The target was the YpoC-like domain-containing protein.

Target sequence: MERVIEIPREFRCLPFFKESVNSIAYYAEQSFEETIQKTYFIYDIEKQYEPWNEIENSIPVMLNVWKNKHGDIATLFRNRKKQEAEGPMILFAAHLLSIVYWLNEQPVHSLNKIEDFTSELEVQPVNFIERYSFIIKKPNNYHSYIQLAQLYIEIEKLYVKKMITKKKSCSR

Starting minibinder: MPQTLEEAVREGVEAFLRAGPGMPPGAQADLHKAIQRRFRALNPGASQEEVREMMRRVKARYEAALQ

Predicted starting complex, target first:
């Protein structure tokens, strides 16, 4: 059954949503993995299913999709197909932002106040706001891909550290 | 149909037990999604907080059952 959700004003920001795009369509019965391959911020916007409350399940899927696909982006840049790289770069930049917020047990709240909300996050990559801003300003740039890939390595390390700490707390 | 929190929790735990402990993270996420969708369908007035509490109890009881 197809759902159509309206994109809130706080999320109507380039490069993620052009002004002509007012809504996102998705199938609630579709798997989490299939959904994130086609769209982004859907769970942060709708807030019915809350992946930030089960990061042991949600974040590994997000990371695995990146691991399986990022080499294709590198190939596109190597073959000088930077315009074709833009879509995947935007997709995975969006997912990276969701992962960072979910790691802090909350949804992405806004794309137009990203510096304000992100500056308060306890767990994030070093200089994340500056590095992320470069990527989303120039998503079809090879240096943006290099930075995005490095951020995915760093966020995975932060995730592993959090899960180790979380397990020690439960064991006690 | 099930209107109580306890009935939903028992049903959710049984679903996880039936699926087995070796489920990859994606399958676990999808089972959580399905359990929440069913609860909302049977309880259309349910608040988000009620859905969270139901899922928290499902997780806790399932983890206890695996020990």
């Amino acid at each position: 059954m197809e759902r159509v959700i309206e994109i809130p004003r706080e999320f109507r920001c380039l490069p993620f949503f052009k002004e002509s795009v007012n809504s996102i369509a998705y199938y609630a019965e579709q798997s989490f993995e299939e959904t994130i391959q086609k769209t982004y911020f859907i769970y942060d916007i709708e807030k019915q299913y809350e992946p930030w409350n089960e990061i042991e399940n949600s974040i590994p899927v997000m990371l695995n999709v990146w691991k399986n696909k990022h080499g294709d982006i590198a190939t596109l840049f190597r073959n000088r197909k930077k315009q074709e790289a833009e879509g995947p770069m935007i997709l995975f930049a969006a997912h990276l932002l969701s992962i960072v917020y979910w790691l802090n047990e909350q949804p992405v709240h806004s794309l137009n106040k990203i510096e304000d909300f992100t500056s308060e996050l306890e767990v994030q990559p070093v200089n994340f706001i500056e590095r992320y801003s470069f990527i989303i300003k120039k998503p079809n740039n090879y240096h943006s891909y290099i930075q995005l890939a490095q951020l995915y390595i760093e966020i995975e390390k932060l995730y592993v550290k959090k899960m180790i700490t979380k397990k020690k707390s439960c064991s006690r | 149909m099930p209107q109580t929190l306890e009935e939903a929790v028992r049903e959710g735990v049984e679903a996880f037990l039936r699926a087995g402990p070796g489920m990859p993270p994606g399958a676990q996420a999808d089972l959580h999604k399905a359990i929440q969708r069913r609860f909302r369908a049977l309880n259309p007035g349910a608040s988000q907080e009620e859905v969270r509490e139901m899922m928290r109890r499902v997780k806790a009881r399932y983890e206890a059952a695996l020990q």

All structures were modeled, and the effects on binding are estimates that have not been tested experimentally.

## Mutant 1

P25S/Q36I/R37P/K59T came out far behind the starting baseline in the prediction. The binder's Pro25 had rested against target Asn57 and Pro60, its Arg37 had hydrogen-bonded to the target's Ala28 backbone, and its Lys59 had paired with target Glu56. No reliable pose remained, and a proline inside helix 2 was a likely culprit, though not the only one.

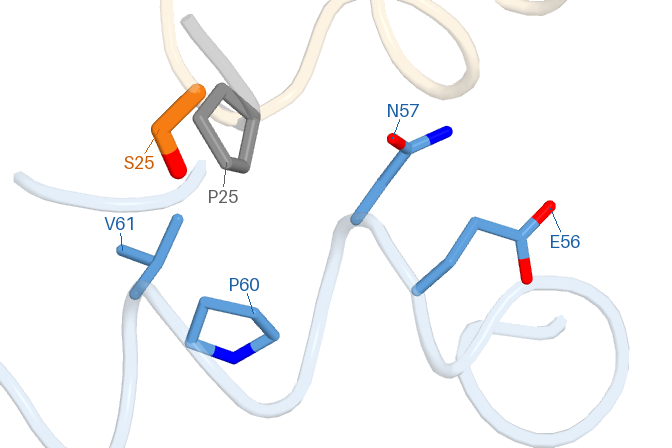
P25S superposed on the baseline near target Asn57 and Pro60, with the old side chain gray, the new one orange and target residues blue. Throughout, dashed lines are the polar contacts of just the one model drawn; some don't hold up in repeat predictions, and the text doesn't count them.

## Mutant 2

D30P/K33N/Q48M/R52H was predicted to bind far more weakly and could not be placed with confidence. The binder's Asp30 and Lys33 had hydrogen-bonded to the target backbone at Phe32 and Gln30, while its Gln48 and Arg52, on helix 3, held target Glu50. Both helices probably lost their footing.

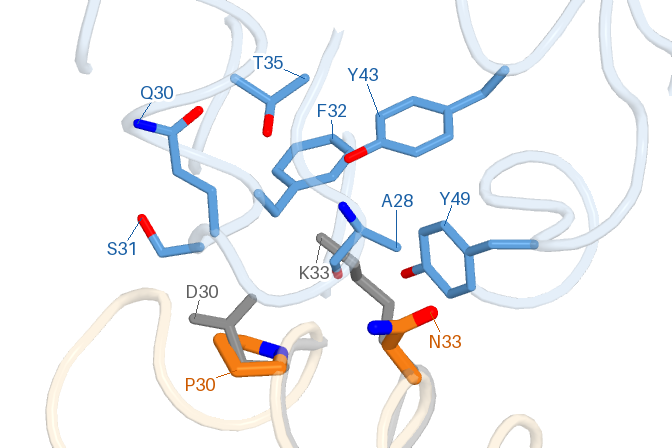
K33N and D30P overlaid on the baseline pose, beside target Gln30, Phe32 and Tyr43.

## Mutant 3

With G26I/R40Y, predicted binding was greatly reduced. The binder's Gly26 had grazed target Asn57 and Val61, perhaps leaving too little room for isoleucine. Tyrosine may also have failed to reproduce the hydrogen bond from binder Arg40 to the target's Gln48 backbone.

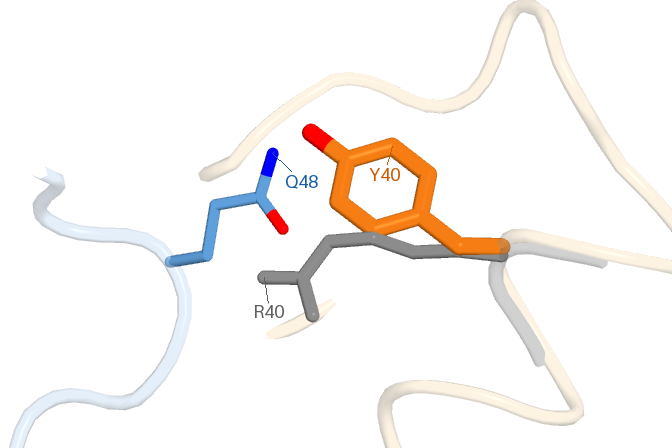
R40Y superposed on the baseline, next to target Gln48.

## Mutant 4

K33Y/Q48R fell far behind in the prediction. The binder's Lys33 had lain against target Tyr49 and bonded to target Gln30 and Tyr43, a setting that may not suit a rigid ring. Its Gln48 had bonded to target Glu50 and the Lys47 and Gln48 backbone, which the longer arginine could overshoot.

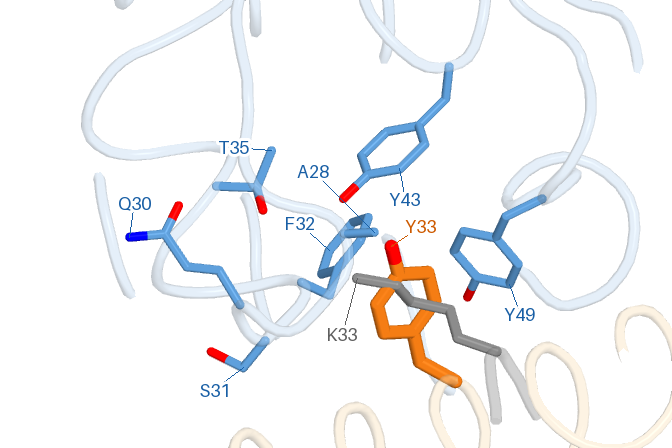
K33Y among target Gln30, Phe32, Tyr43 and Tyr49.

## Mutant 5

Predicted binding dropped sharply with P25N/Q28H/D30T/Q48N, leaving no trustworthy pose. The binder's Pro25 and Gln28 had both leaned on target Asn57. Threonine removed the charge at binder position 30, and asparagine shortened the amide's reach at 48, plausibly weakening hydrogen bonds to the target backbone.

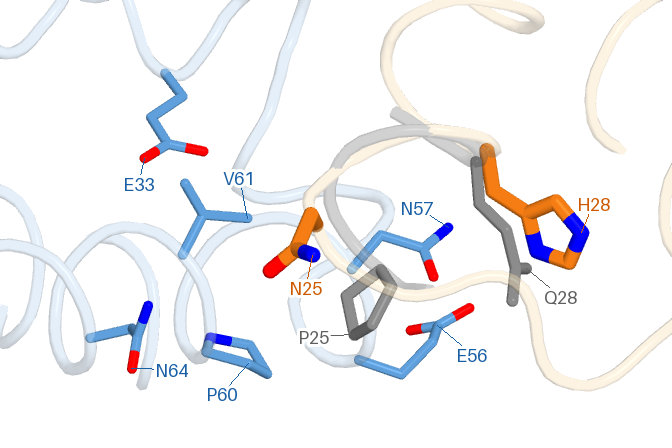
P25N and Q28H laid over the baseline pose, near target Asn57 and Pro60.

## Mutant 6

Q28I/R40E was expected to bind much more weakly. Binder Arg40 had bonded to the target's Gln48 backbone, presumably as a donor, a role glutamate cannot fill. Isoleucine may also have disturbed the contact with target Asn57.

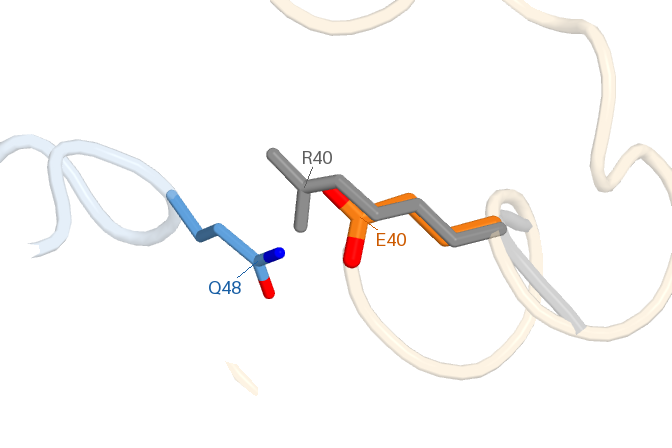
R40E overlaid on the baseline, beside target Gln48.

## Mutant 7

The prediction put G26L/Q36M far behind. Both binder residues had only skimmed the target, Gly26 at Asn57 and Val61, and Gln36 at Gln48 and Tyr49, so lost contacts explained little. As in mutant 3, bulk at position 26 may have obstructed a close approach.

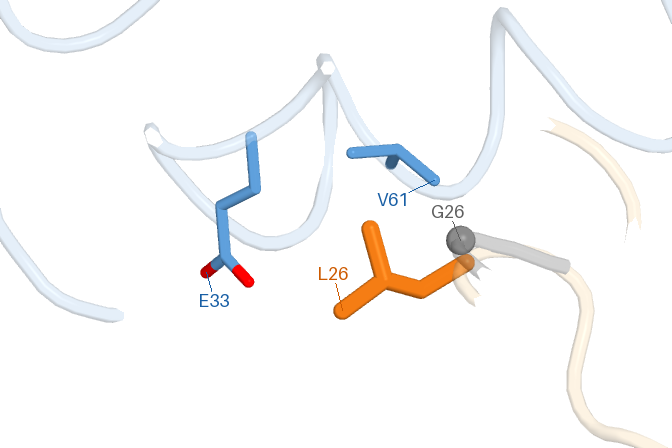
G26L near target Glu33 and Val61.

## Mutant 8

H32K/R40Y greatly reduced predicted binding. The binder's His32 had lain against target Glu54 and hydrogen-bonded to it. Lysine could in principle pair with that carboxylate, but no convincing pose emerged, and the loss of binder Arg40 was again a suspect.

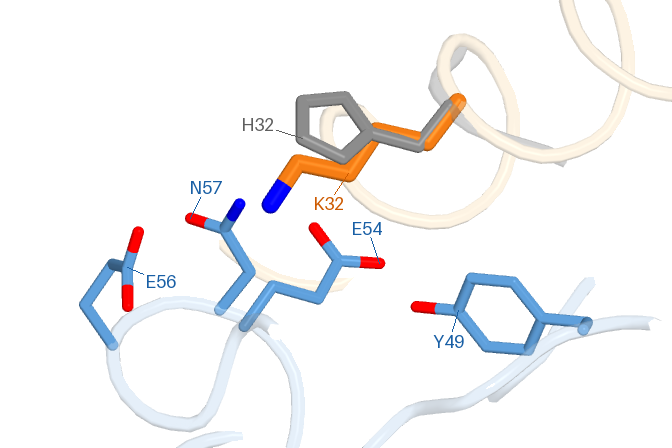
H32K superposed on the baseline, near target Glu54 and Glu56.

## Mutant 9

K33R/M55A came out ahead in the prediction and became the baseline. Binder Arg33 kept lysine's contacts with target Gln30 and Tyr49, traded the Tyr43 hydrogen bond for one to the Ala28 backbone, and added packing against Phe32. Its broad guanidinium, able to bridge backbone carbonyls, was the likelier source of the gain, since binder position 55 made no steady target contact. Elsewhere, binder His32 lost its hydrogen bond to target Glu54.

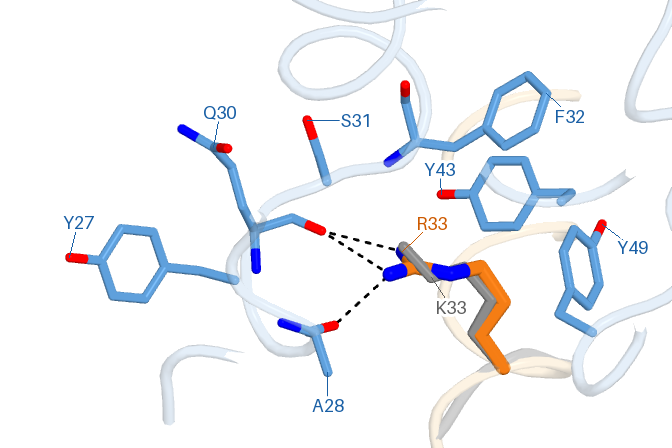
K33R with target Ala28, Gln30, Phe32 and Tyr49.

## Mutant 10

D30K/R33L was predicted to bind far more weakly than the new baseline. Leucine's side chain could not replace the hydrogen bonds from binder Arg33 to target Ala28 and Gln30. Lysine reversed the charge where binder Asp30 had probably accepted a bond from the target's Phe32 backbone amide.

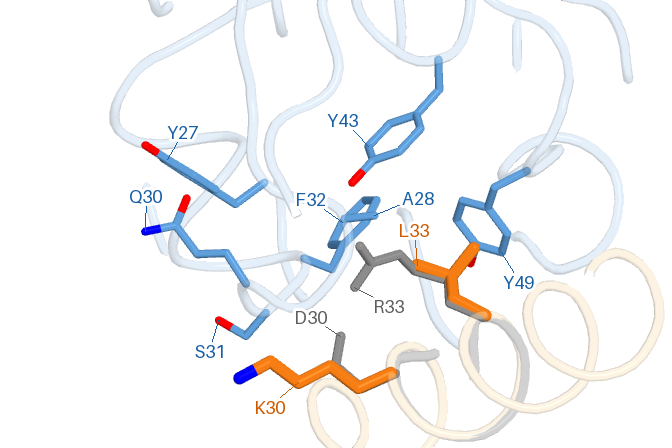
R33L and D30K laid over the baseline pose, near target Ala28, Gln30, Ser31 and Phe32.

## Mutant 11

A29H/Q36I/Q48Y/K59H landed far behind in the prediction. The binder's Ala29 had lightly touched target Tyr49, Glu54 and Asn57, where a polar ring may have fitted poorly. Replacing the binder's hydrogen-bonding Gln48 or salt-bridging Lys59 could equally have been responsible.

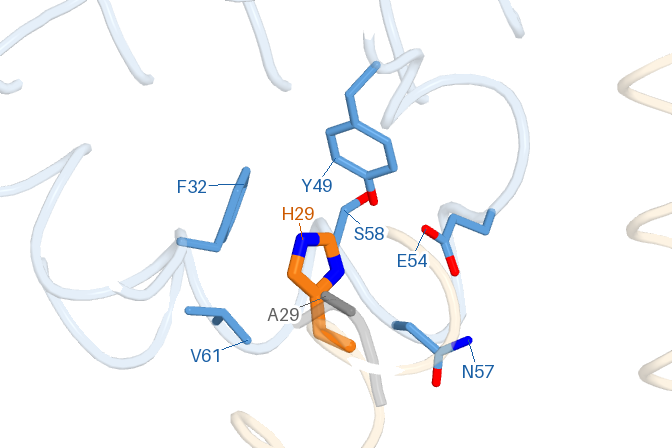
A29H among target Phe32, Tyr49, Glu54 and Asn57.

## Mutant 12

With M23Q/A29I, predicted binding improved, and both mutations were carried forward. Where alanine had scarcely reached the target, binder Ile29 nestled against target Phe32, Tyr49, Asn57 and Ser58. Filling this partly aromatic hollow probably outweighed binder Pro25 losing contact with target Pro60. Position 23, in a binder loop, had no persistent target contact before or after.

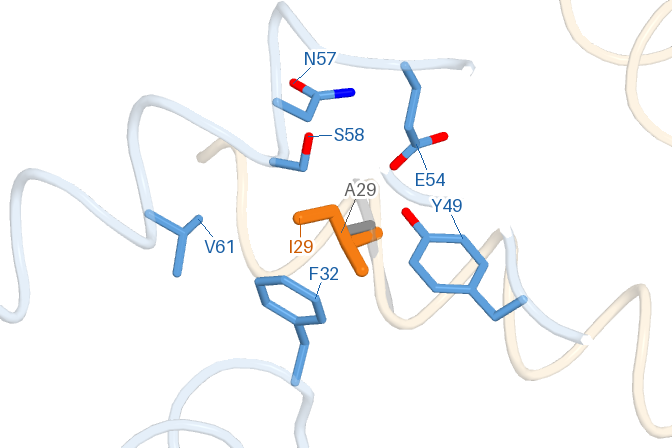
A29I with target Phe32, Tyr49, Asn57 and Ser58.

## Mutant 13

I29F/Q36M sharply reduced predicted binding, with no dependable pose. Phenylalanine may have been too large for the space binder Ile29 had filled beside target Phe32 and Tyr49. However, Q36M had also appeared in mutant 7 and could not be cleared.

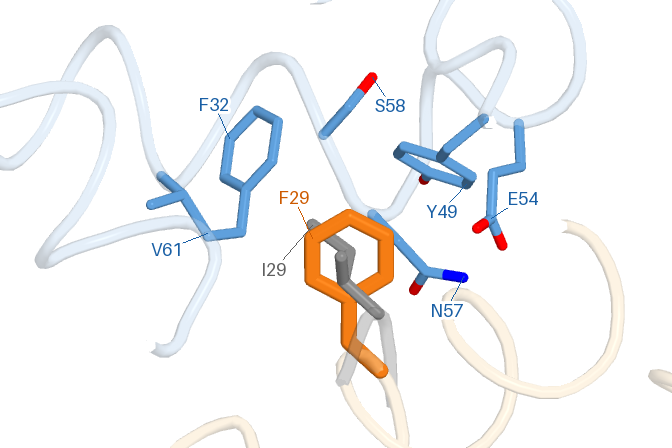
I29F beside target Phe32, Tyr49 and Ser58.

## Mutant 14

Q28V/H32N/I35L/R57Q was predicted to bind more tightly and took over as the baseline. Binder Asn32 hydrogen-bonded to target Glu54, against which histidine had by then only packed, while binder Val28 preserved the contact with target Asn57. Binder positions 35 and 57 made no lasting target contact. The restored hydrogen bond was a plausible explanation, though it was never isolated.

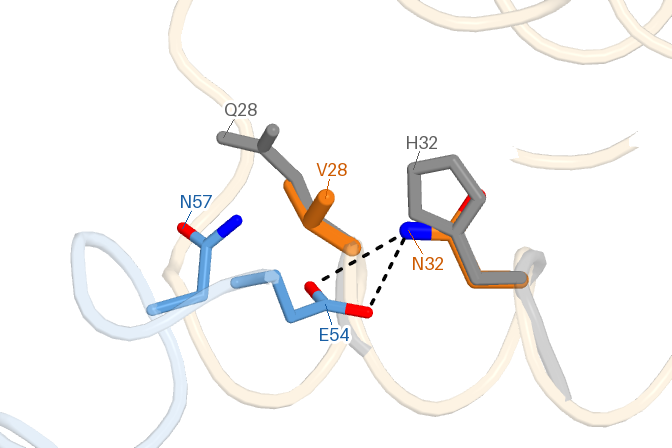
Q28V and H32N with target Glu54 and Asn57.

## Mutant 15

P25Q/D30I came out far behind in the prediction. Binder Asp30 had sat against target Ser31 and bonded to the Phe32 backbone, a bond isoleucine's side chain cannot make. Losing binder Pro25 may also have loosened the start of helix 2 beside target Asn57.

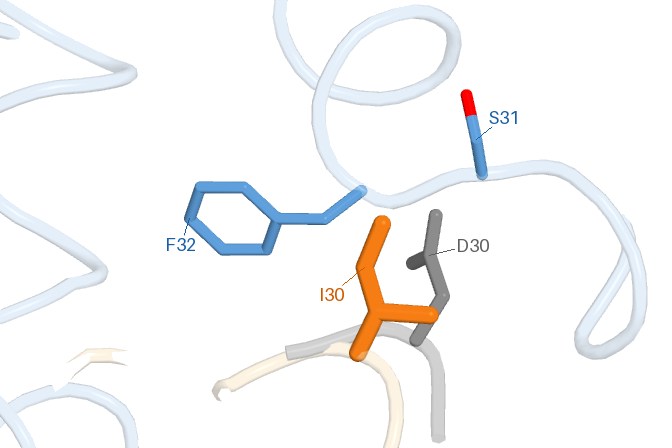
D30I overlaid on the baseline, next to target Ser31 and Phe32.

## Mutant 16

Predicted binding was reduced by Q36L/Q48R. Binder Leu36 gained packing against target Tyr49, but binder Arg48 merely leaned on target Lys47, giving up glutamine's hydrogen bonds to target Glu50 and the Lys47 and Gln48 backbone. The added hydrophobic contact apparently did not repay that loss.

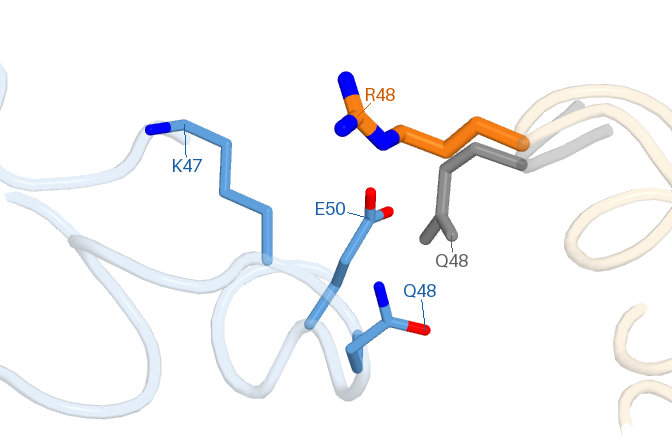
Binder mutation Q48R near target Lys47, Gln48 and Glu50.

## Mutant 17

G22K/V28Q left predicted binding essentially unchanged, and the baseline stood. Binder loop position 22 made no steady target contact, and glutamine at 28 touched target Asn57 as valine had. This suggested that Q28V had contributed little to mutant 14.

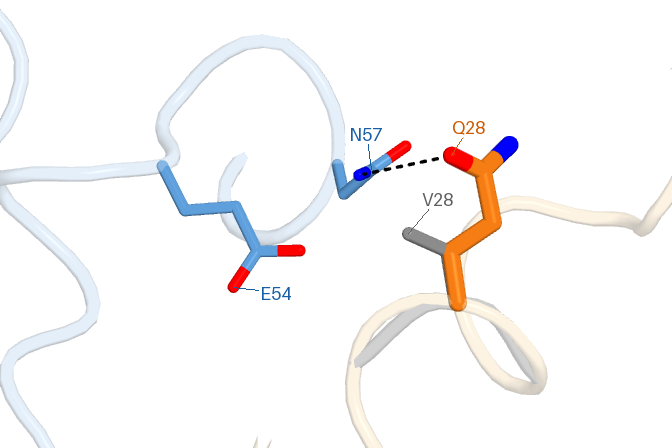
V28Q beside target Glu54 and Asn57.

## The final design

The best design was mutant 14, which carried M23Q/Q28V/A29I/H32N/K33R/I35L/M55A/R57Q. It had a confidently modeled interface and was predicted to bind far more tightly than the start.

Final sequence: MPQTLEEAVREGVEAFLRAGPGQPPGAVIDLNRALQRRFRALNPGASQEEVREMARQVKARYEAALQ

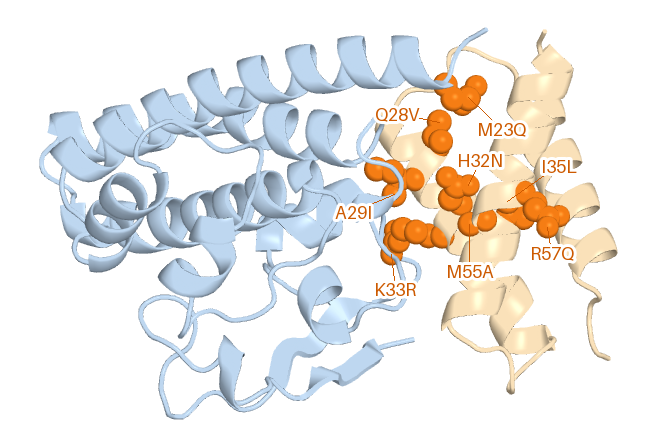
The final complex, with the target pale blue, the binder pale orange and side chains that differ from the start as orange spheres.

On binder helix 2, the predictions favored a medium-sized aliphatic residue, Ile29, against target Phe32 and Tyr49, and Arg33 bridging the target's Ala28 and Gln30 backbone. Between them, binder Asp30 bonded to the target's Phe32 backbone and binder Asn32 to target Glu54. The binder's Arg37 and Arg40 supplied long hydrogen-bonding side chains for the target backbone at Ala28 and Gln48. On helix 3, the favored designs kept the Gln48 amide against the target's Lys47 to Glu50 loop, with positive Arg52 and Lys59 facing target Glu50 and Glu56.

Binder position 28 accepted either valine or glutamine. The predictions disfavored designs with bulk at 26, aromatic rings at 29, new prolines within helix 2, or replacements for the binder's Pro25, Asp30, Arg40 or Gln48, although each preference was inferred from mutations made in combination.